The target is YjfN, an uncharacterized protein from Escherichia coli O6:H1, and the binder is a 119-residue nanobody.

Target sequence (possibly one domain of the protein): QSAEFASADCVTGLNEIGQISVSNISGDPQDVERIVALKADEQGASWYRIITMYEDQQPDNWRVQAILYA

Starting nanobody: DVQLVESGGGLVQAGGSLRLSCAASGFTSDDFYEYWGRQAPGKGREWVSGIFGSGSGPAYAKSVKGRFTISRDNAKNTLYLQMNNLKPEDTALYYCARFLLGSGGGSYWGQGTQVTVSS

Co-folded model of the target and the binder:
Amino acid sequence: QSAEFASADCVTGLNEIGQISVSNISGDPQDVERIVALKADEQGASWYRIITMYEDQQPDNWRVQAILYA
Amino acid sequence: DVQLVESGGGLVQAGGSLRLSCAASGFTSDDFYEYWGRQAPGKGREWVSGIFGSGSGPAYAKSVKGRFTISRDNAKNTLYLQMNNLKPEDTALYYCARFLLGSGGGSYWGQGTQVTVSS
Repeated sequence: QSAEFASADCVTGLNEIGQISVSNISGDPQDVERIVALKADEQGASWYRIITMYEDQQPDNWRVQAILYA
Repeated sequence: DVQLVESGGGLVQAGGSLRLSCAASGFTSDDFYEYWGRQAPGKGREWVSGIFGSGSGPAYAKSVKGRFTISRDNAKNTLYLQMNNLKPEDTALYYCARFLLGSGGGSYWGQGTQVTVSS
């Protein structure tokens, strides 16, 4: 089961287990969420919440940070 | 029925300022990423600036950083782009977009507002 996006209301009951930074994501915002979910799975998280998202230095090169939860 | 409607475009001299608005209606999710893009004739679309629905995480393309400011008025469900020190290369159709985060997400675009910067 893939890690899922956690809404602001949902995170108050979740255990934060870490934070990730992911860079060099090609595509649009939907591709960003897909990649973050995969990375969250790799860390054993059930939930993620993206807290920063921007194009870094070059076109189509997204950078994000996300908080991970159990 | 969801809708994004841009306004505030127009003709302005180089060095001038404009503020674009994007009024959203019909959306039910509070979890979204919202952004401004632009498209000049004969060019591909360019991401300009984005912000999360809460008003957090404003970010800017290198070409506009320091000149443009993105913000939201959540009571009005309206996204803004304050554009200062405009240059002719900023001439484009500016559009807003909303990307719904989480399952059942989706992307929605407005039709755009024209900004023309004369020298």

The site spans the target's strand residues Arg49 to Glu55 and Trp62, helix residues Pro29, Gln30 and Glu33, and loop residues Phe5 and Ser7. Numbering is sequential along each chain, not by an antibody scheme. All structures and binding outcomes here are computed, not measured.

Each variant makes one mutation in the working design, the best nanobody so far, and is compared with it. Mutations are carried forward only where stated.

## Variant 1: Phe52Met

Phe52 in CDR2 lies against target Ile50, Ile51, Thr52 and Met53. Does Phe52Met impair binding?

Prediction: Yes, binding is impaired. Methionine keeps the other contacts but loses Met53, suggesting that a broad ring covers this strand better.

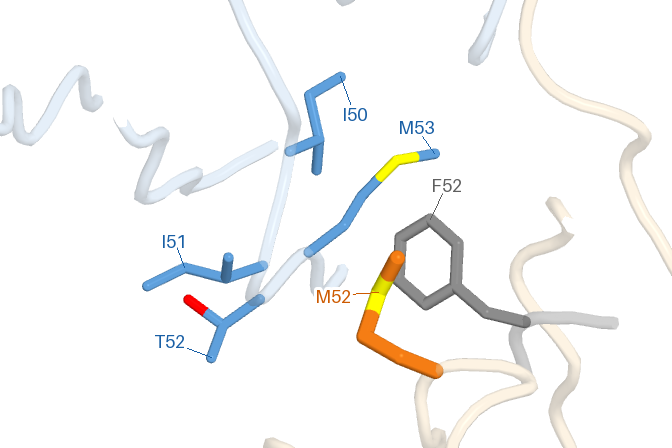
Phe52Met, with the old side chain gray, the new one orange, and target Ile50, Ile51, Thr52 and Met53 blue. The close-ups each come from a single predicted structure, whose polar contacts are dashed; the text goes by what most predictions agree on, which may be fewer bonds.

## Variant 2: Leu101Trp

Leu101 in CDR3 touches target Phe5 and Glu33. Does Leu101Trp compromise binding relative to the working design?

Prediction: No, it matches it. Tryptophan also reaches target Ile50 and Met53, so there seems to be room for a large ring, though without net benefit here.

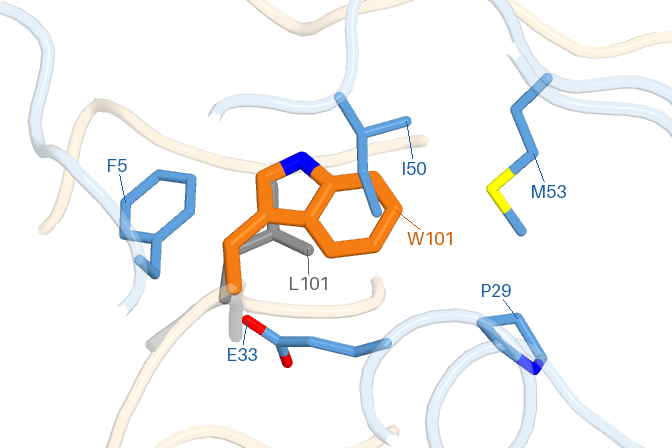
Leu101Trp with target Phe5, Pro29, Glu33, Ile50 and Met53.

## Variant 3: Asp31Phe

Asp31 in CDR1 touches target Phe5 and Ser7 and forms a salt bridge with Arg49. Weaker or stronger: the binder with Asp31Phe?

Prediction: Neither. The packing survives and the salt bridge goes. New contacts elsewhere, including a bridge from binder Arg45 to target Asp60, may compensate.

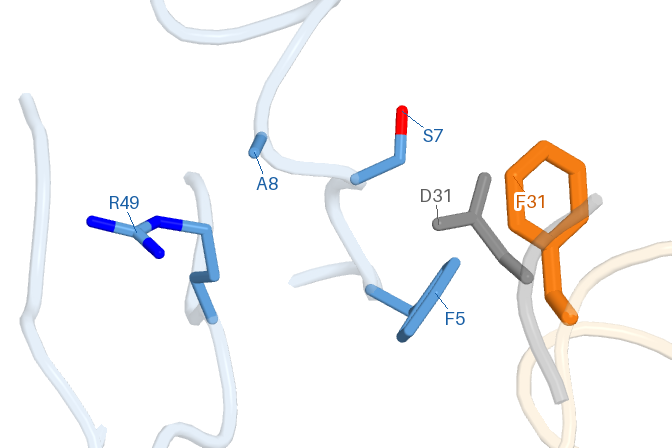
Asp31Phe with target Phe5, Ser7, Ala8 and Arg49.

## Variant 4: Leu101His

Leu101His replaces the CDR3 leucine resting on target Phe5 and Glu33. Is it true, as a colleague thinks, that this variant binds more poorly?

Prediction: Yes, far more poorly. The nanobody can no longer be placed reliably. Histidine is probably too polar for this largely hydrophobic patch.

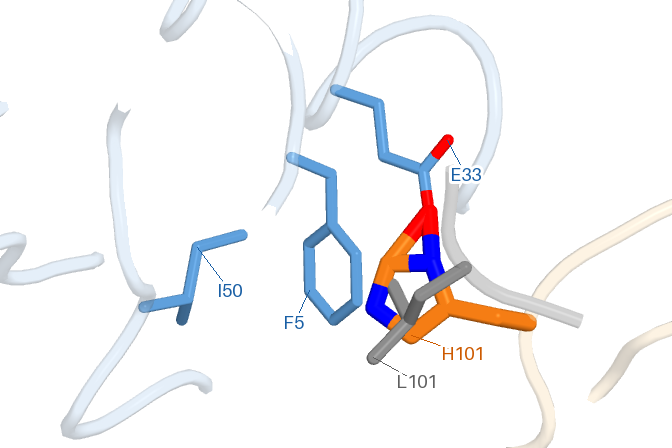
Leu101His with target Phe5, Glu33 and Ile50.

## Variant 5: Asp31Gln

Asp31Gln removes the CDR1 charge that pairs with target Arg49, beside Phe5 and Ser7. Would you expect it to destabilise the complex?

Prediction: No, stability likely stays the same. Glutamine still touches Phe5 and Ser7, and binder Arg45 again pairs with target Asp60. The Arg49 bridge appears dispensable.

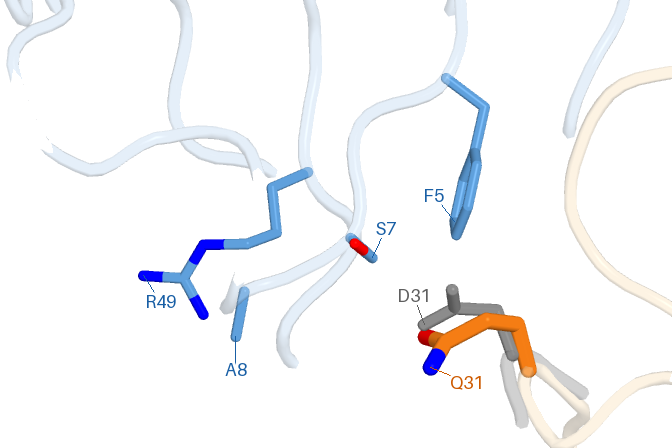
Asp31Gln with target Phe5, Ser7, Ala8 and Arg49.

## Variant 6: Gly102Lys

The backbone of Gly102 in CDR3 hydrogen-bonds to target Glu33. How would Gly102Lys change engagement with the target?

Prediction: It weakens engagement greatly, leaving no dependable binding pose. Although lysine could complement glutamate's charge, a side chain here may crowd the interface or distort the loop.

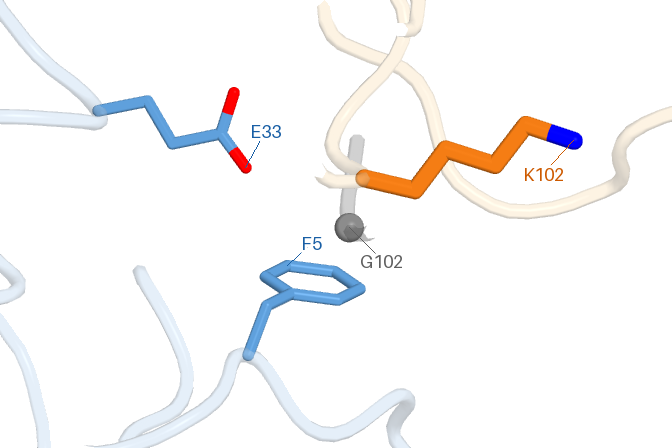
Gly102Lys with target Phe5 and Glu33.

## Variant 7: Tyr33Met

Tyr33 in CDR1 rests against target Met53. Does Tyr33Met impair binding?

Prediction: No, binding is left intact. Methionine touches target Met53 and Trp62, so a flexible hydrophobic chain can apparently stand in for the ring.

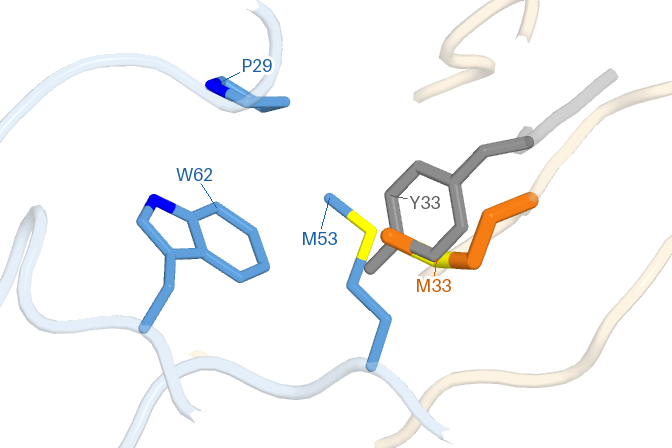
Tyr33Met with target Pro29, Met53 and Trp62.

## Variant 8: Tyr33Asp

Tyr33Asp changes the same CDR1 contact with target Met53. Does it compromise binding relative to the working design?

Prediction: Yes, severely, and no convincing complex emerges. A short, charged side chain probably sacrifices packing and is costly to bury against nonpolar residues.

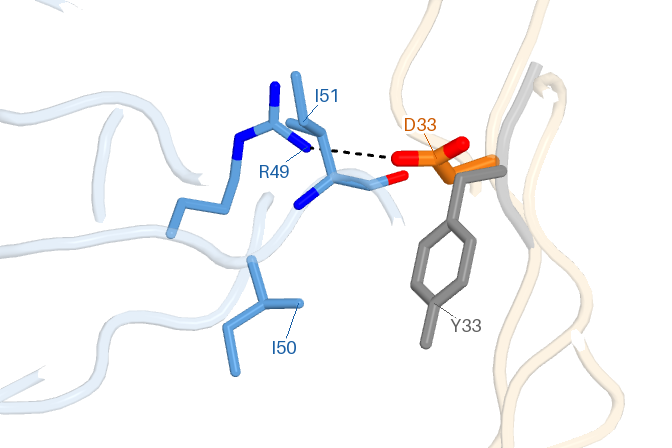
Tyr33Asp, with the earlier binder overlaid on the variant's pose, and target Arg49, Ile50 and Ile51.

## Variant 9: Gly106Arg

Gly106 in CDR3 only grazes target Gln30. Weaker or stronger: the binder with Gly106Arg?

Prediction: Probably weaker. Arginine finds no lasting partner, and binder Phe99 loses contact with target Gln30. Despite contacts gained elsewhere, replacing glycine may unsettle CDR3.

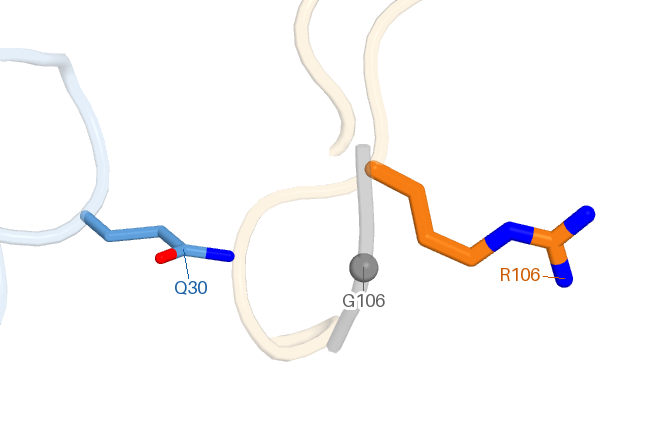
Gly106Arg with target Gln30.

## Variant 10: Leu101Phe

Leu101Phe replaces the CDR3 leucine lying against target Phe5 and Glu33. A colleague expects poorer binding; do you agree?

Prediction: No, it binds more strongly, and Leu101Phe joins the working design. Phenylalanine keeps both contacts and adds target Ile50. Tryptophan reaches Ile50 too without benefit, so the gain may reflect the fit of a smaller, wholly nonpolar ring.

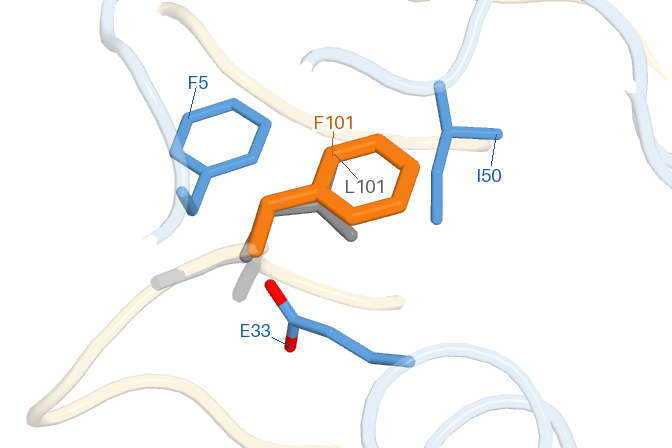
Leu101Phe with target Phe5, Glu33 and Ile50.

## Variant 11: Gly102Phe

Gly102Phe adds a ring where the CDR3 backbone bonds to target Glu33. Would you expect it to destabilise the complex?

Prediction: Yes, the complex is likely much less stable, with no reliable pose. Since lysine and phenylalanine fare alike, this position probably needs glycine's small size or backbone freedom.

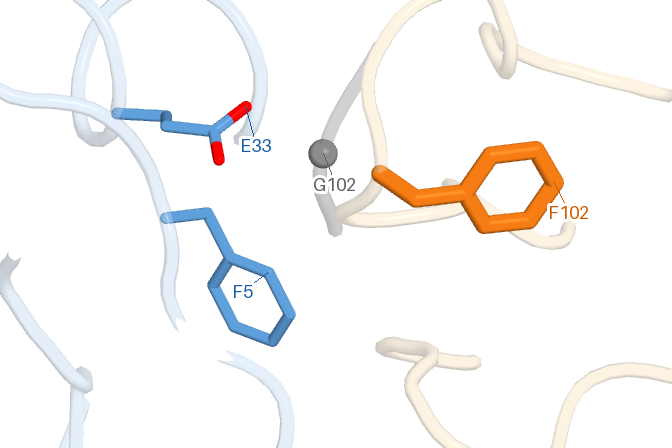
Gly102Phe with target Phe5 and Glu33.

## Variant 12: Tyr33Phe

In the current working design, Tyr33 in CDR1 touches target Met53 and Trp62 and hydrogen-bonds to the Met53 backbone. How would Tyr33Phe change engagement?

Prediction: It leaves engagement unchanged. Phenylalanine loses the hydrogen bond and Trp62 but stays against Met53, suggesting that this hydrophobic contact matters most.

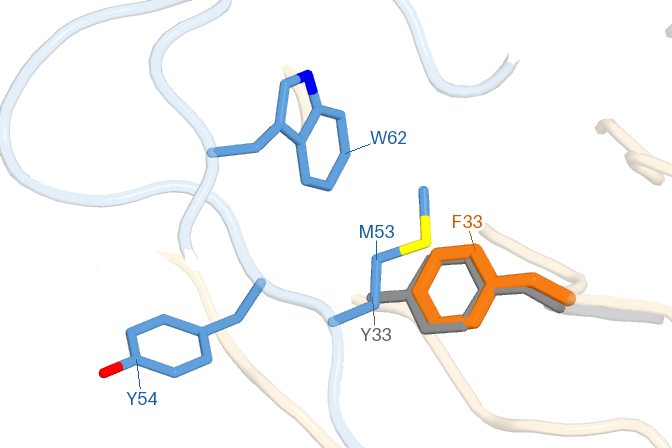
Tyr33Phe with target Met53, Tyr54 and Trp62.

## Variant 13: Phe101Met

Phe101 in CDR3 contacts target Phe5, Glu33 and Ile50. Does Phe101Met impair binding?

Prediction: No, binding is about the same. Methionine keeps Phe5 and Glu33 but loses Ile50, another sign that overall hydrophobic fit may count for more than that one contact.

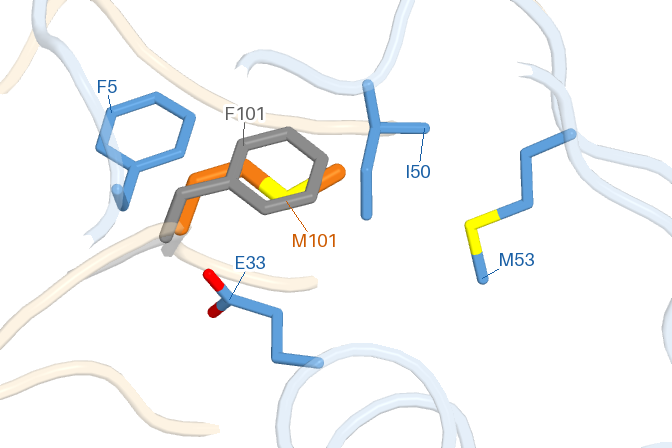
Phe101Met with target Phe5, Glu33, Ile50 and Met53.

## Variant 14: Phe99Tyr

Phe99 in CDR3 lies along the target helix at Pro29, Gln30 and Glu33. Does Phe99Tyr compromise binding relative to the working design?

Prediction: No, it is an improvement and is carried forward. The ring keeps its contacts, and tyrosine adds a hydrogen bond to Glu33, the likely source of the gain.

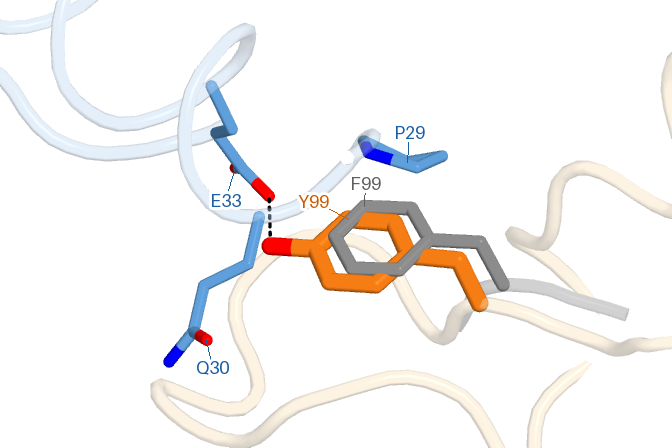
Phe99Tyr with target Pro29, Gln30 and Glu33.

## Variant 15: Gly57Asn

Gly57 in CDR2 has no consistent contact with the target. Weaker or stronger: the binder with Gly57Asn?

Prediction: Neither. Asparagine hydrogen-bonds to the backbone of target Ile51, but that may only repay the cost of shedding water.

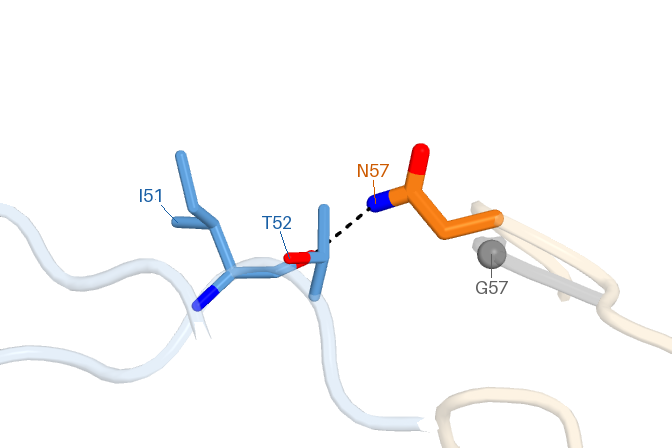
Gly57Asn with target Ile51 and Thr52.

## Variant 16: Ser54Asp

Ser54 in CDR2 makes no lasting target contact. Is a colleague right to think that Ser54Asp binds more poorly?

Prediction: No, it binds more strongly, and the mutation is kept. Aspartate has no regular partner on the target either, so the contacts do not explain the gain.

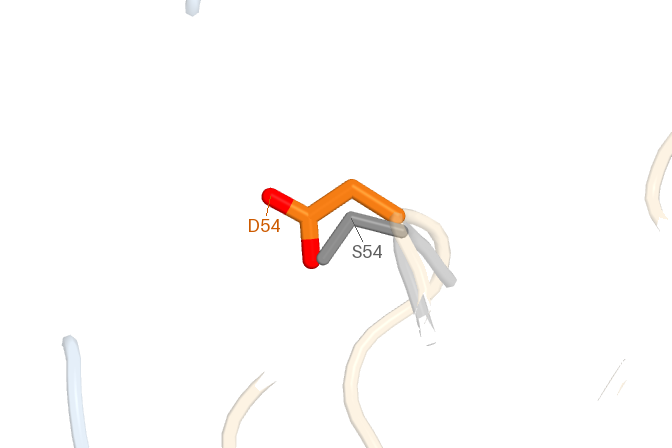
Ser54Asp, with no target residue near enough to show.

## Variant 17: Tyr35Trp

Tyr35 in CDR1 sits against target Pro29. Would you expect Tyr35Trp to destabilise the complex?

Prediction: Yes, the complex is likely destabilised. Tryptophan only brushes Pro29, perhaps because its larger ring cannot settle where tyrosine does.

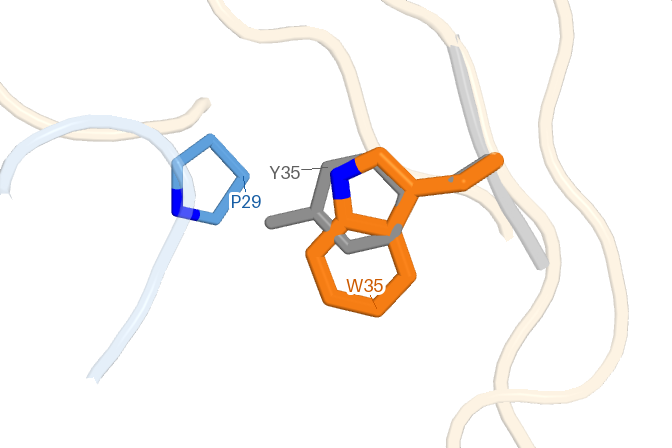
Tyr35Trp with target Pro29.

## Variant 18: Gly57Asn

With Asp54 now nearby in CDR2, Gly57 still lacks a stable target contact. How would Gly57Asn change engagement in this setting?

Prediction: It strengthens engagement slightly and is kept. Asparagine makes the same bond to the target Ile51 backbone as before. Binder Asp54 may help the loop accommodate it, but the difference is small.

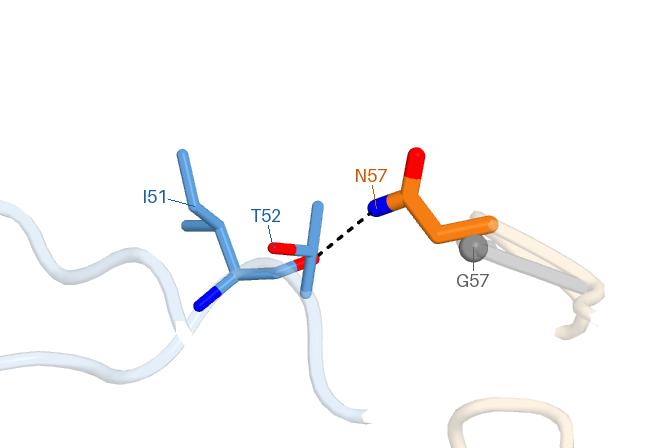
Gly57Asn with target Ile51 and Thr52.

## Variant 19: Ser107Thr

Ser107 in CDR3 lightly touches target Pro29. Does Ser107Thr impair binding?

Prediction: Yes, binding is impaired. Threonine holds no target contact, and binder Gly104 loses its backbone hydrogen bond to target Gln30. Binder Tyr33 and Tyr99 also lose packing against target Trp62 and Glu33, respectively. The branched side chain may shift CDR3.

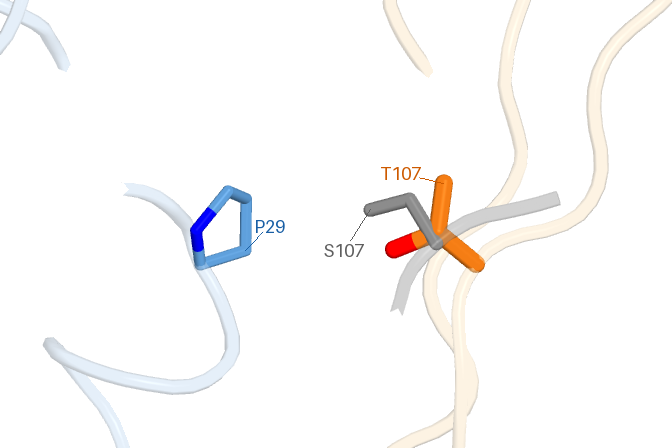
Ser107Thr with target Pro29.

## The resulting design

The best design overall is variant 18, carrying Ser54Asp/Gly57Asn/Phe99Tyr/Leu101Phe. It is predicted to bind far better than the starting nanobody, with a confidently modelled interface.

Final sequence: DVQLVESGGGLVQAGGSLRLSCAASGFTSDDFYEYWGRQAPGKGREWVSGIFGDGSNPAYAKSVKGRFTISRDNAKNTLYLQMNNLKPEDTALYYCARYLFGSGGGSYWGQGTQVTVSS

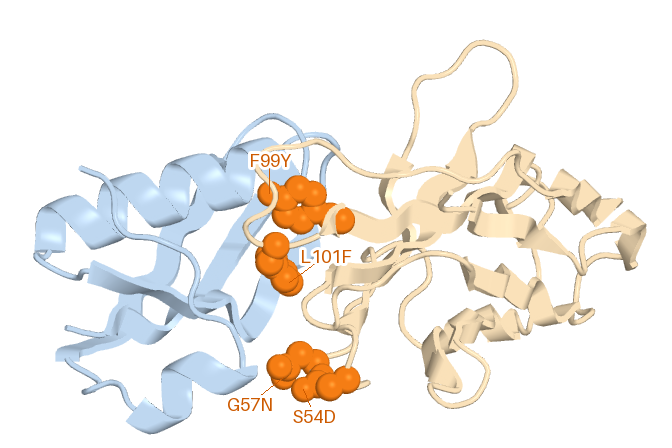
The final complex, with the target pale blue, the binder pale orange and side chains that differ from the start as orange spheres.

## What this target wants

The predictions favor hydrophobic coverage of the target's strand and helix, supported by hydrogen bonds. On the strand, binder position 52 prefers phenylalanine to methionine, while position 33 accepts tyrosine, phenylalanine or methionine. Framework Trp47 covers target Tyr54, Glu55 and Trp62, though no variant tests it.

On the helix, the models favor tyrosine at binder position 99, bonding to target Glu33, and tyrosine over tryptophan at position 35. Binder position 101 suits phenylalanine, with methionine comparable, and position 102 is best left as glycine. In CDR2, Asp54 helps for unclear reasons, and Asn57 adds a little alongside it. Binder position 31 can do without its charge.

The predictions argue most strongly against aspartate at binder position 33, histidine at 101 and bulky side chains at 102. Threonine at 107 and probably arginine at 106 are also best avoided: even CDR3 residues that hardly meet the target may help position those that do.